# An antibody Fv against a DUF1353 protein

The binder covers a patch of strands and neighbouring loops on a DUF1353 domain-containing protein, a surface that mixes nonpolar and charged side chains.

Target: MRKFSDPIVAEFSNDGKKLRLVEGFEYYLKQDHAKKLIVPSGFVSDGFTNMGFNFVIPRYGSGLKCAILHDYMCDVLNGVVPRPQDFLIHTRKECDDLFLESMLEVKAFSVFKAVLIYYAVRLFAKVKGLK

Starting design: VH: QVQLVQSGAEVKKPGASVKVSCKASGYTFTDSILHWVRQAPGQGLEWMGRIAPADNYAKYAPRLQDRVTMTRDTSTSTVYMELSSLRSEDTAVYYCARLSEFDGSYWGQGTTVTVSS VL: DVVMTQSPLSLPVTLGQPASISCKSSQSEQNVPDPWYLNWFQQRPGQSPRRLIYEVSSRASGVPDRFSGSGSGTDFTLKISRVEAEDVGVYYCMQYMDPQITFGQGTRLEIK

Here is the predicted structure of the unmutated complex.
């Protein structure tokens, strides 16, 4: 069952550190698509700084959508981008948990690598005092 | 230095097809979207569509979607725009363009396509 | 479909004087987060277009500070504080909206 809508359409800066989402996408929280998160077109990710380390996600793999979704959710919670009405994510831990879930769902990495990435992100959040 | 170099001018009859190429250089080909924009004589700019070269994924203006196809060849860093069932109103200069805001805008030199009987 | 309407379509200006070009969108484009949606392009005679302004008011690299953009909602404006001879050409607003790009009709700027 597919959790992400459509392929990713994004553009990168020349140094590869920034991207802009050209076409928005959806992530479905339920198998019947009853609840979803929408990452809007025009969203800019500046090096996935919410993950706390250099970008390790391949530019053109299934893990890129996972990283973009995570960065967007964190930016909403931190007030960097406007909060949508009835936004379904309320804590940093929820963002990080969903990041792990999405990586496992699309099989972006081995389970071991996905879990390792998750715990690195969780450690960064705890060091920064983010809930 | 970013460059977009297009194929040469074409003269076509109504009902034919045309395929215009655009060779990109000076950046990582798969990092950016390429757009096709045409300009009829004495007229403004009309967006035709875009292609994401990484996945060969294209979207087209609704007016043209049943006649236009955009593809790419990553080995030559080249995108193609094919317009079928040509009409006289398709006479225009056809541009490929990289419109990423991070790095400025870059346009090909334009390809004149003339449709006449 | 979004329609971008520019006024005026022809703008004769005295050298050294200000110029102002309006662009109106047929629909407000509000995405969350704030979308990167309104651009201004200049096409000098015989040349390909170049971007002057992006994200409503940000100047592209190498664009003189006499060019400025403003606006919100459906109404946007390009201003040239002091027109120079090199500014002759056609100016287009452009709205980038998933999945489409729409250009205005163009405004031809000429020196009187």
């Amino acid at each position: 069952m597919r959790k992400f809508s459509d392929p990713i359409v994004a553009e990168f800066s020349n140094d590869g550190k920034k991207l802009r989402l050209v076409e928005g996408f959806e992530y479905y929280l339920k198998q019947d698509h009853a609840k979803k998160l929408i990452v809007p077109s025009g969203f800019v990710s500046d090096g996935f700084t919410n993950m706390g380390f250099n970008f390790v996600i391949p530019r053109y793999g299934s893990g890129l959508k996972c990283a973009i979704l995570h960065d967007y959710m964190c930016d909403v919670l931190n007030g960097v981008v406007p909060r949508p009405q009835d936004f379904l994510i309320h804590t940093r831990k929820e963002c990080d948990d969903l990041f792990l879930e999405s990586m496992l769902e699309v099989k972006a990495f081995s389970v071991f690598k996905a879990v390792l990435i998750y715990y690195a992100v969780r450690l960064f959040a705890k060091v920064k005092g983010l809930k | 230095q970013v460059q977009l170099v297009q194929s040469g001018a074409e003269v076509k009859k109504p009902g034919a097809s045309v395929k215009v190429s655009c060779k990109a250089s000076g950046y990582t080909f798969t990092d950016s979207i390429l757009h096709w924009v045409r300009q009829a004589p004495g007229q403004g700019l009309e967006w035709m569509g875009r292609i994401a070269p990484a996945d060969n994924y294209a979207k087209y203006a609704p007016r043209l979607q049943d006649r236009v196809t955009m593809t790419r060849d990553t080995s030559t860093s080249t995108v193609y725009m094919e317009l079928s069932s040509l009409r006289s109103e398709d006479t225009a200069v056809y541009y490929c363009a990289r419109l990423s805001e991070f790095d400025g805008s870059y346009w090909g030199q334009g390809t004149t396509v003339t449709v006449s009987s | 479909d979004v329609v971008m309407t520019q006024s005026p379509l022809s703008l004769p200006v005295t050298l050294g004087q200000p110029a102002s070009i309006s662009c109106k969108s047929s629909q407000s484009e509000q995405n969350v987060p704030d979308p990167w949606y309104l651009n201004w392009f200049q096409q000098r005679p015989g040349q390909s277009p170049r971007r002057l302004i992006y994200e409503v008011s940000s100047r592209a690299s190498g664009v003189p500070d006499r060019f400025s953009g403003s606006g919100s909602g459906t109404d946007f404006t390009l201003k040239i504080s002091r027109v120079e001879a090199e500014d002759v050409g056609v100016y287009y607003c452009m709205q980038y909206m998933d999945p489409q790009i729409t250009f205005g009709q163009g405004t031809r700027l000429e020196i009187k």

All structures and outcomes here are computed predictions, not laboratory measurements. Binder residues are marked heavy or light, and unmarked residues belong to the target. Numbering is sequential along each chain. Each mutant is made from, and compared with, the best design so far, and only improvements are carried forward.

## The strand and its bordering loops

Should we expect heavy D55N/light D98Q to leave binding intact, or change it?

Result: Predicted binding changes for the better, and both substitutions stay. Heavy N55 hydrogen-bonds to the I8 backbone, which the aspartate only grazed. Light Q98 gives up packing and a hydrogen bond to the G24 backbone, but removes a negative charge beside E23. The new bond, reduced repulsion or both could explain the gain.

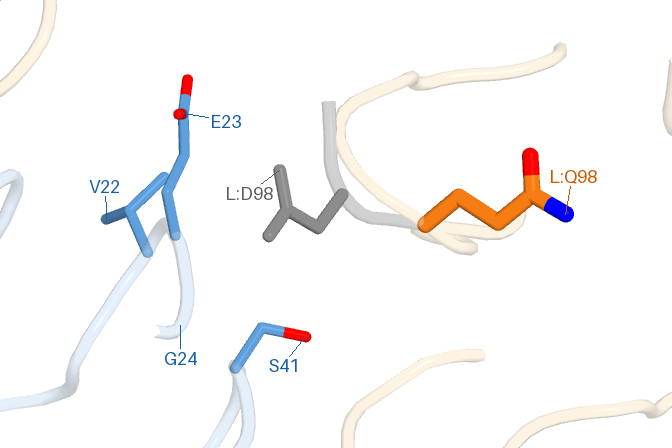
Light D98Q is shown with the old side chain gray, the new one orange, and target V22, E23, G24 and S41 blue. Here and below, any dashes link polar atoms that lie close in one sampled model; a bond that most other predictions lack is treated as absent in the text.

Does heavy D103Q/light Y37N help or harm binding?

Result: Neither, really, in the prediction. Heavy Q103 trades a hydrogen bond with N14 for one to the F12 backbone, while light N37 loses only a glancing contact with S41. Elsewhere, heavy I33 reaches V22 and heavy S32 loses its bond to E11, so the changes may cancel.

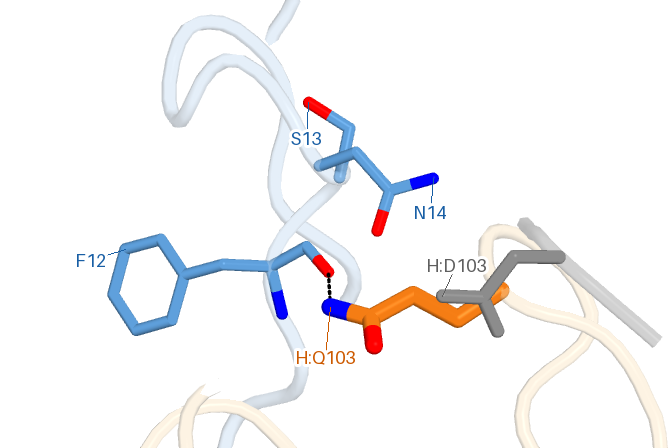
Heavy D103Q appears with target F12, S13 and N14.

Does heavy I33W/A52I alter how well the binder holds on?

Result: Yes, the predicted hold is greatly reduced. Heavy I33 lay against V9 and E11, with heavy A52 just reaching V9. The mutant cannot be placed reliably, so its contacts are unknown. Two larger side chains may overcrowd this strand.

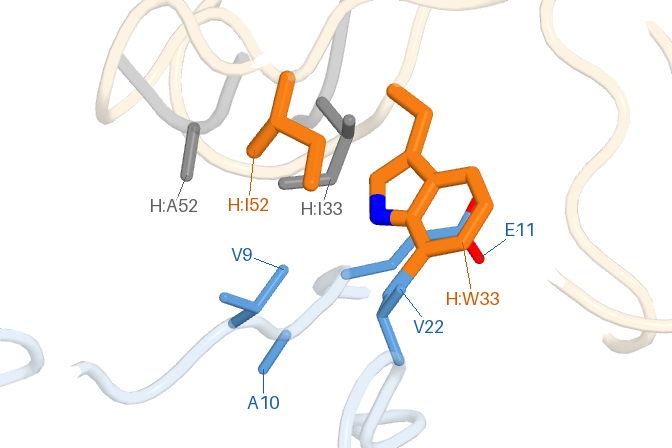
Heavy I33W/A52I appears with target V9, A10, E11 and V22.

Is binding gained or reduced with light Y37V/P99G?

Result: Neither; computed binding is about the same. Light V37 drops the faint S41 contact, and light G99 forms a backbone hydrogen bond with V22. That gain may be offset as heavy R50 and heavy K59 stop resting against E23.

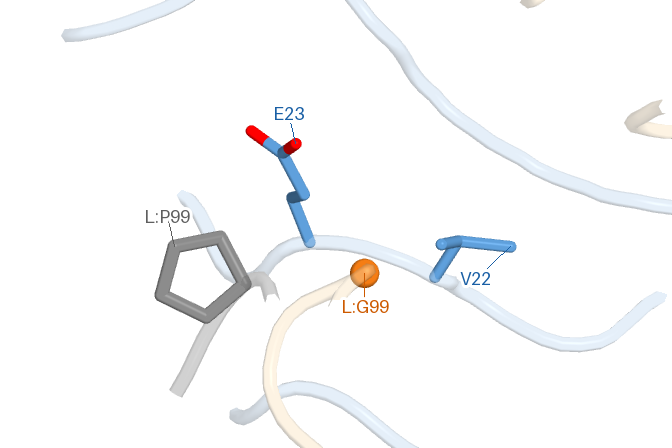
Light P99G appears with target V22 and E23, the old binder overlaid on the new pose.

## Around CDR-H1 and CDR-H2

How does heavy D31I/I33L alter the interaction?

Result: The modelled interaction is enhanced, and both substitutions are kept. Heavy I31 retains the backbone hydrogen bond with F12 and meets N14, giving up a salt bridge to R59 and a hydrogen bond to Y60. Heavy L33 keeps the V9 and E11 contacts and adds nonpolar V22, a natural partner for leucine. Light Y37 and light Y96 also gain hydrogen bonds, though some light-chain packing is lost. This mutant alone cannot apportion the credit.

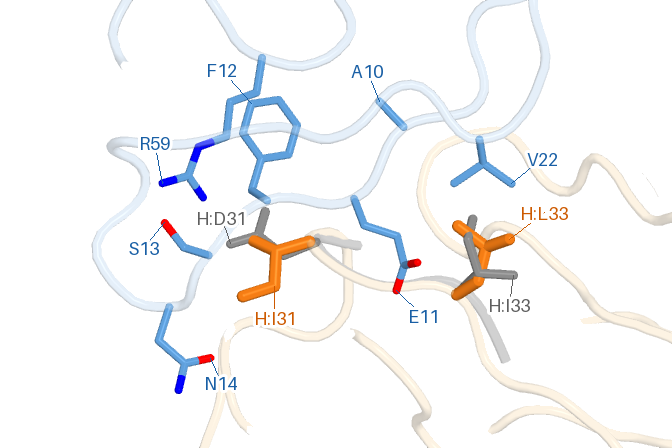
Heavy D31I/I33L appears with target E11, F12, N14, V22 and R59.

Should we expect heavy I31L/L33H/A52S with light D34E to change binding?

Result: Yes, the prediction changes for the worse. Heavy L31 and heavy H33 preserve their predecessors' contacts, while heavy S52 and light E34 make no lasting ones. Placing polar histidine between V9 and V22 may be costly, as may losing the bond from light Y96 to E11.

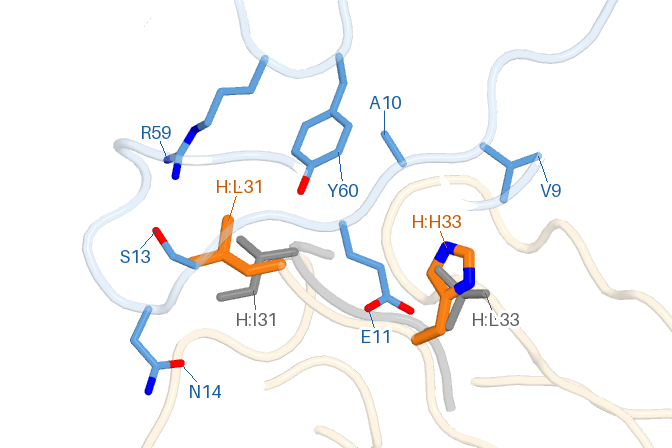
Heavy I31L/L33H appears with target V9, E11, N14 and R59.

Does heavy A54L/light Y96E help or harm binding?

Result: It harms predicted binding. Heavy L54 adds R59 to the existing Y60 contact, and light E96 exchanges a hydrogen bond to E11 for a salt bridge with R20. These contacts do not explain the decline, though a new negative charge near E11 might.

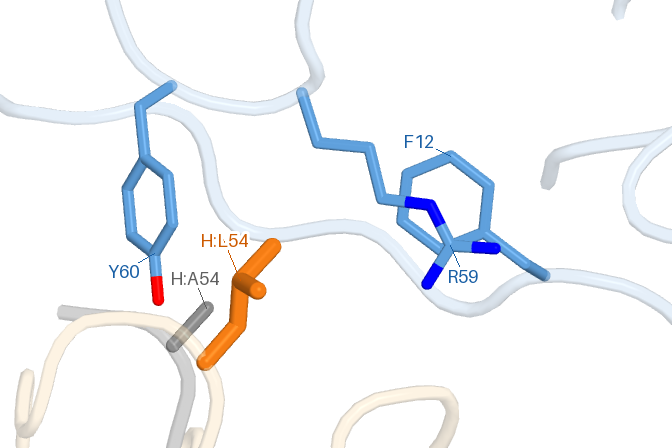
Heavy A54L appears with target F12, R59 and Y60.

Does heavy T30L/L34I with light P33F/M97L alter the binder's hold?

Result: Yes, the computed hold becomes firmer, and all four substitutions go forward. Light F33 lies against P40, G42, F43 and V81, and light L97 against V22, where neither predecessor had a stable contact. Heavy L30 replaces a backbone hydrogen bond to Y60 with packing, and heavy I34 stays off the target. Light N31 gains a hydrogen bond to S41, while heavy E101 loses its R20 salt bridge. Burying more nonpolar surface plausibly drives the gain.

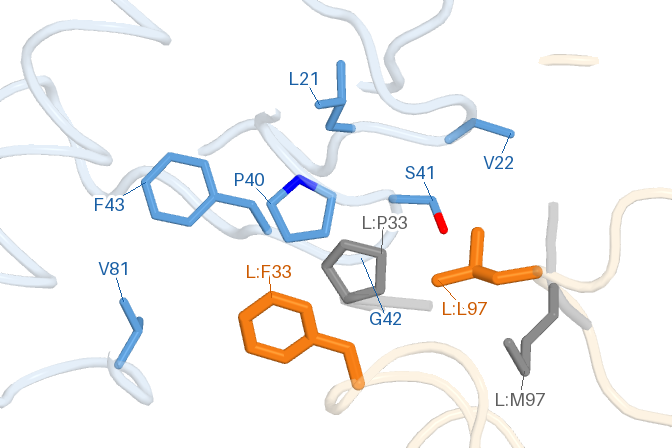
Light P33F/M97L appears with target V22, P40, G42, F43 and V81, the old binder overlaid on the new pose.

Is binding gained or reduced with heavy I31D/light D34G?

Result: Neither; the prediction barely moves. Heavy D31 recovers its bonds to R59 and Y60, loses the N14 contact and keeps the F12 backbone bond. Light position 34 stays unengaged. This suggests that heavy I33L mattered more than heavy D31I in their earlier pairing.

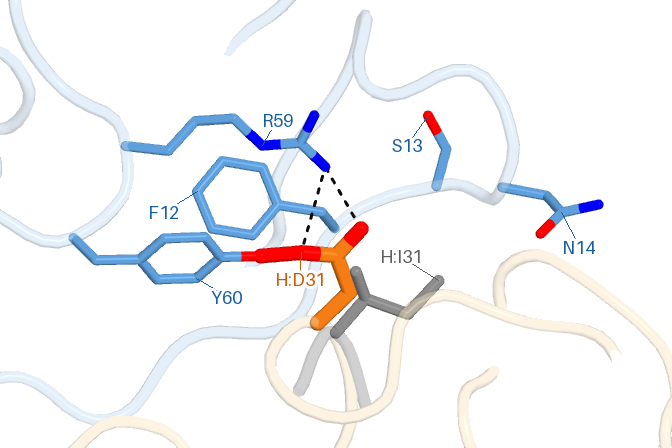
Heavy I31D appears with target F12, N14, R59 and Y60.

## CDR-H3 and the surrounding contacts

How does heavy F102D/light D34H alter the interaction?

Result: The predicted interaction is diminished. Heavy F102 nestled among F12, S13, K18, L19 and R20, and aspartate keeps none of those contacts. Light H34 gains packing and a hydrogen bond at G42, apparently too little to replace a broad aromatic ring.

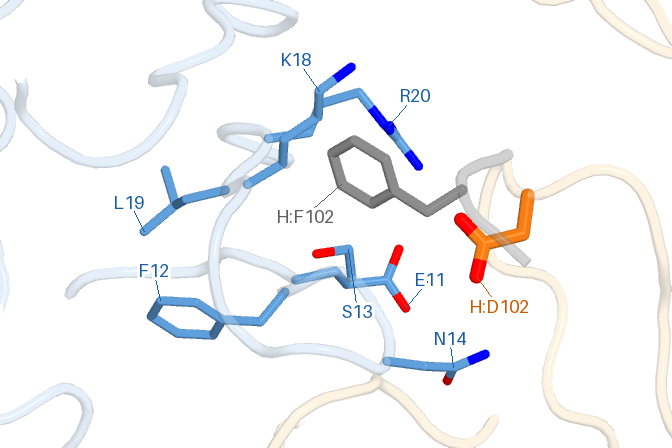
Heavy F102D appears with target F12, S13, K18, L19 and R20.

Should we expect heavy S32F/N55G/Y57F with light Y96F to leave binding intact, or change it?

Result: Modelled binding changes greatly for the worse, and no trustworthy pose emerges. The substitutions remove the groups through which heavy S32 and light Y96 bonded to E11, and heavy N55 to I8. Heavy Y57, which covered P7 and V9, loses its hydroxyl. Lost hydrogen bonds or the bulk of heavy F32 could be responsible.

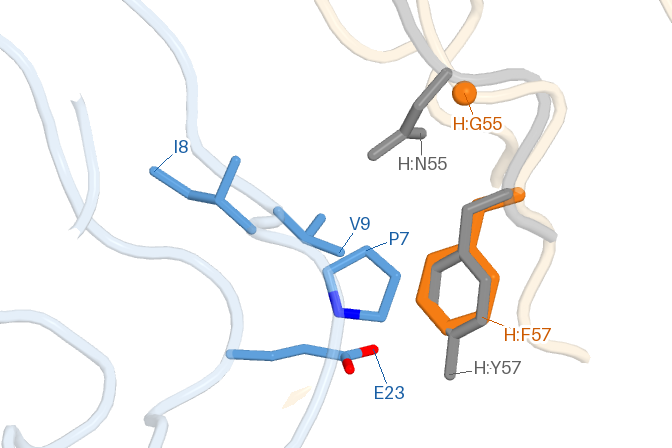
Heavy N55G/Y57F appears with target P7, I8, V9 and E23.

Does heavy L30Y/light D34S help or harm binding?

Result: Neither, as computed. Heavy Y30 only brushes R59 and Y60, where leucine rested against Y60, and light S34 remains out of contact. Close packing at heavy position 30 therefore seems dispensable.

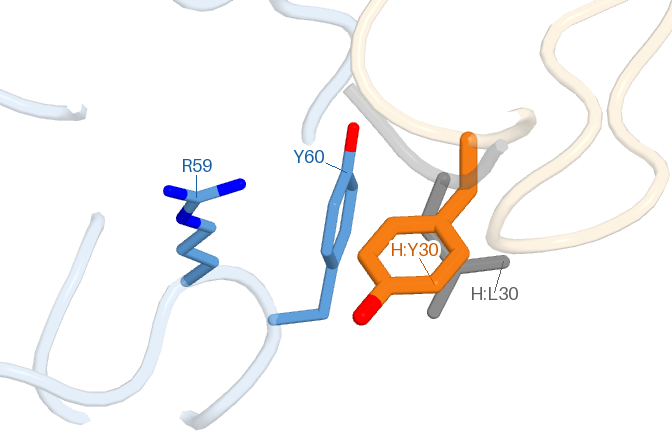
Heavy L30Y appears with target R59 and Y60.

Does heavy E101D/F102M alter how well the binder holds on?

Result: Yes, the expected hold is reduced. Heavy D101 turns a marginal R20 contact into a salt bridge, and heavy M102 touches everything phenylalanine did, plus E11. The contacts leave the loss unexplained, although a flexible chain may fill this site less well than a rigid ring.

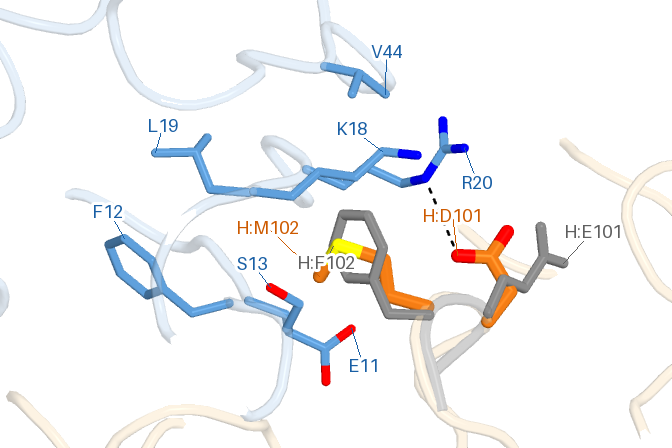
Heavy E101D/F102M appears with target E11, F12, K18, L19 and R20.

Is binding gained or reduced with heavy I31D/light S58N?

Result: Neither; predicted binding is essentially unchanged. Heavy D31 again trades the N14 contact for bonds to R59 and Y60, while light position 58 engages nothing before or after. The shared backbone bond with F12 may matter more than the choice between these side chains.

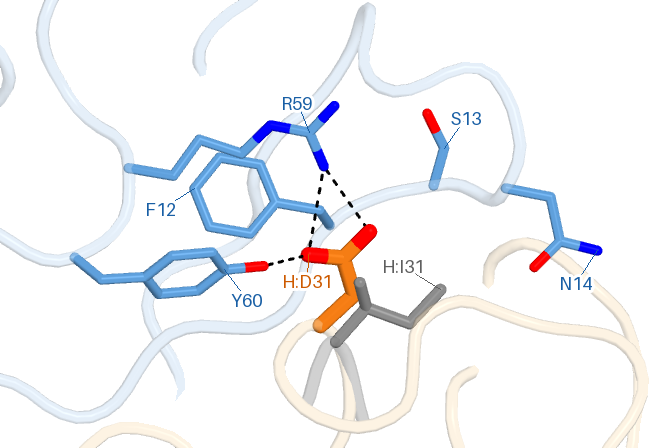
Heavy I31D appears with target F12, S13, N14, R59 and Y60.

How does heavy L33S/light F33V alter the interaction?

Result: The computed interaction is diminished. Heavy S33 merely skims V9 and E11, losing V22 and the backbone hydrogen bond to E11. Light V33 keeps P40 but no longer reaches G42, F43 or V81, and light N31 loses its S41 bond. Contacts gained at E23 and R20 apparently cannot compensate. Either smaller side chain, or both, may be responsible.

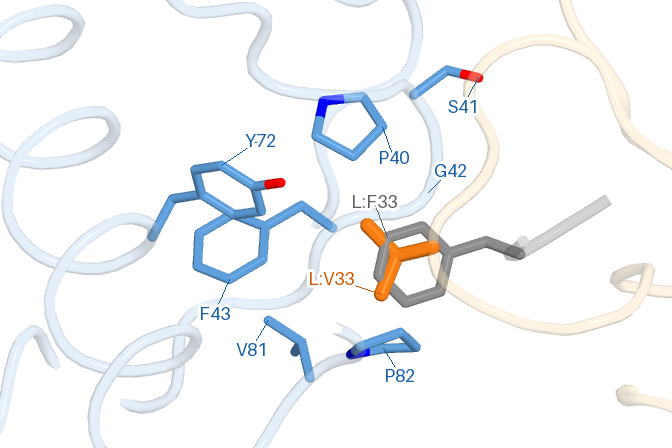
Light F33V appears with target P40, G42, F43 and V81.

## The whole interface

The best design overall carries heavy T30L/D31I/I33L/L34I/D55N and light P33F/M97L/D98Q. It is predicted to bind far better than the start, with moderate confidence in the modelled interface.

Final design: VH: QVQLVQSGAEVKKPGASVKVSCKASGYTFLISLIHWVRQAPGQGLEWMGRIAPANNYAKYAPRLQDRVTMTRDTSTSTVYMELSSLRSEDTAVYYCARLSEFDGSYWGQGTTVTVSS VL: DVVMTQSPLSLPVTLGQPASISCKSSQSEQNVFDPWYLNWFQQRPGQSPRRLIYEVSSRASGVPDRFSGSGSGTDFTLKISRVEAEDVGVYYCMQYLQPQITFGQGTRLEIK

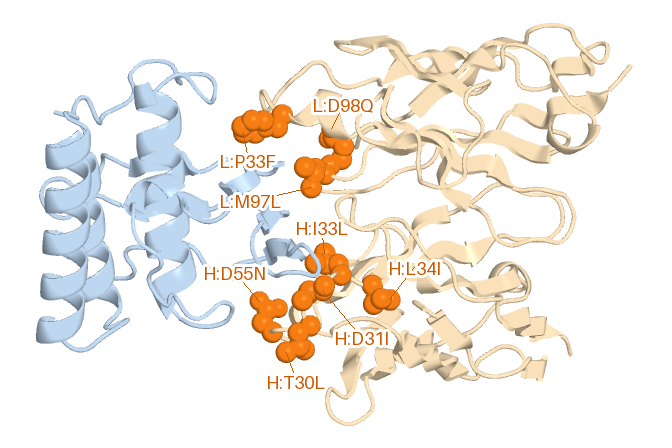
The final complex shows the target in pale blue and the binder in pale orange, with side chains changed from the start as orange spheres.

The predictions favor three nonpolar anchors: a medium aliphatic side chain such as leucine at heavy 33 against V9 and V22, phenylalanine at heavy 102 between F12 and R20, and phenylalanine at light 33 reaching F43 and V81. Each preference is inferred from mutants with several substitutions.

Around these anchors, the favored designs keep hydrogen-bond donors at heavy 32 and light 96 for E11, asparagine at heavy 55 for the I8 backbone, and a neutral light 98 near E23. There is more freedom at heavy 31, which accepts aspartate or isoleucine, and at heavy 30, which accepts leucine or tyrosine.

The predictions argue against crowding heavy 33 and 52, making the anchors small or polar, stripping E11 of its partners, and placing acidic side chains beside E11 or E23.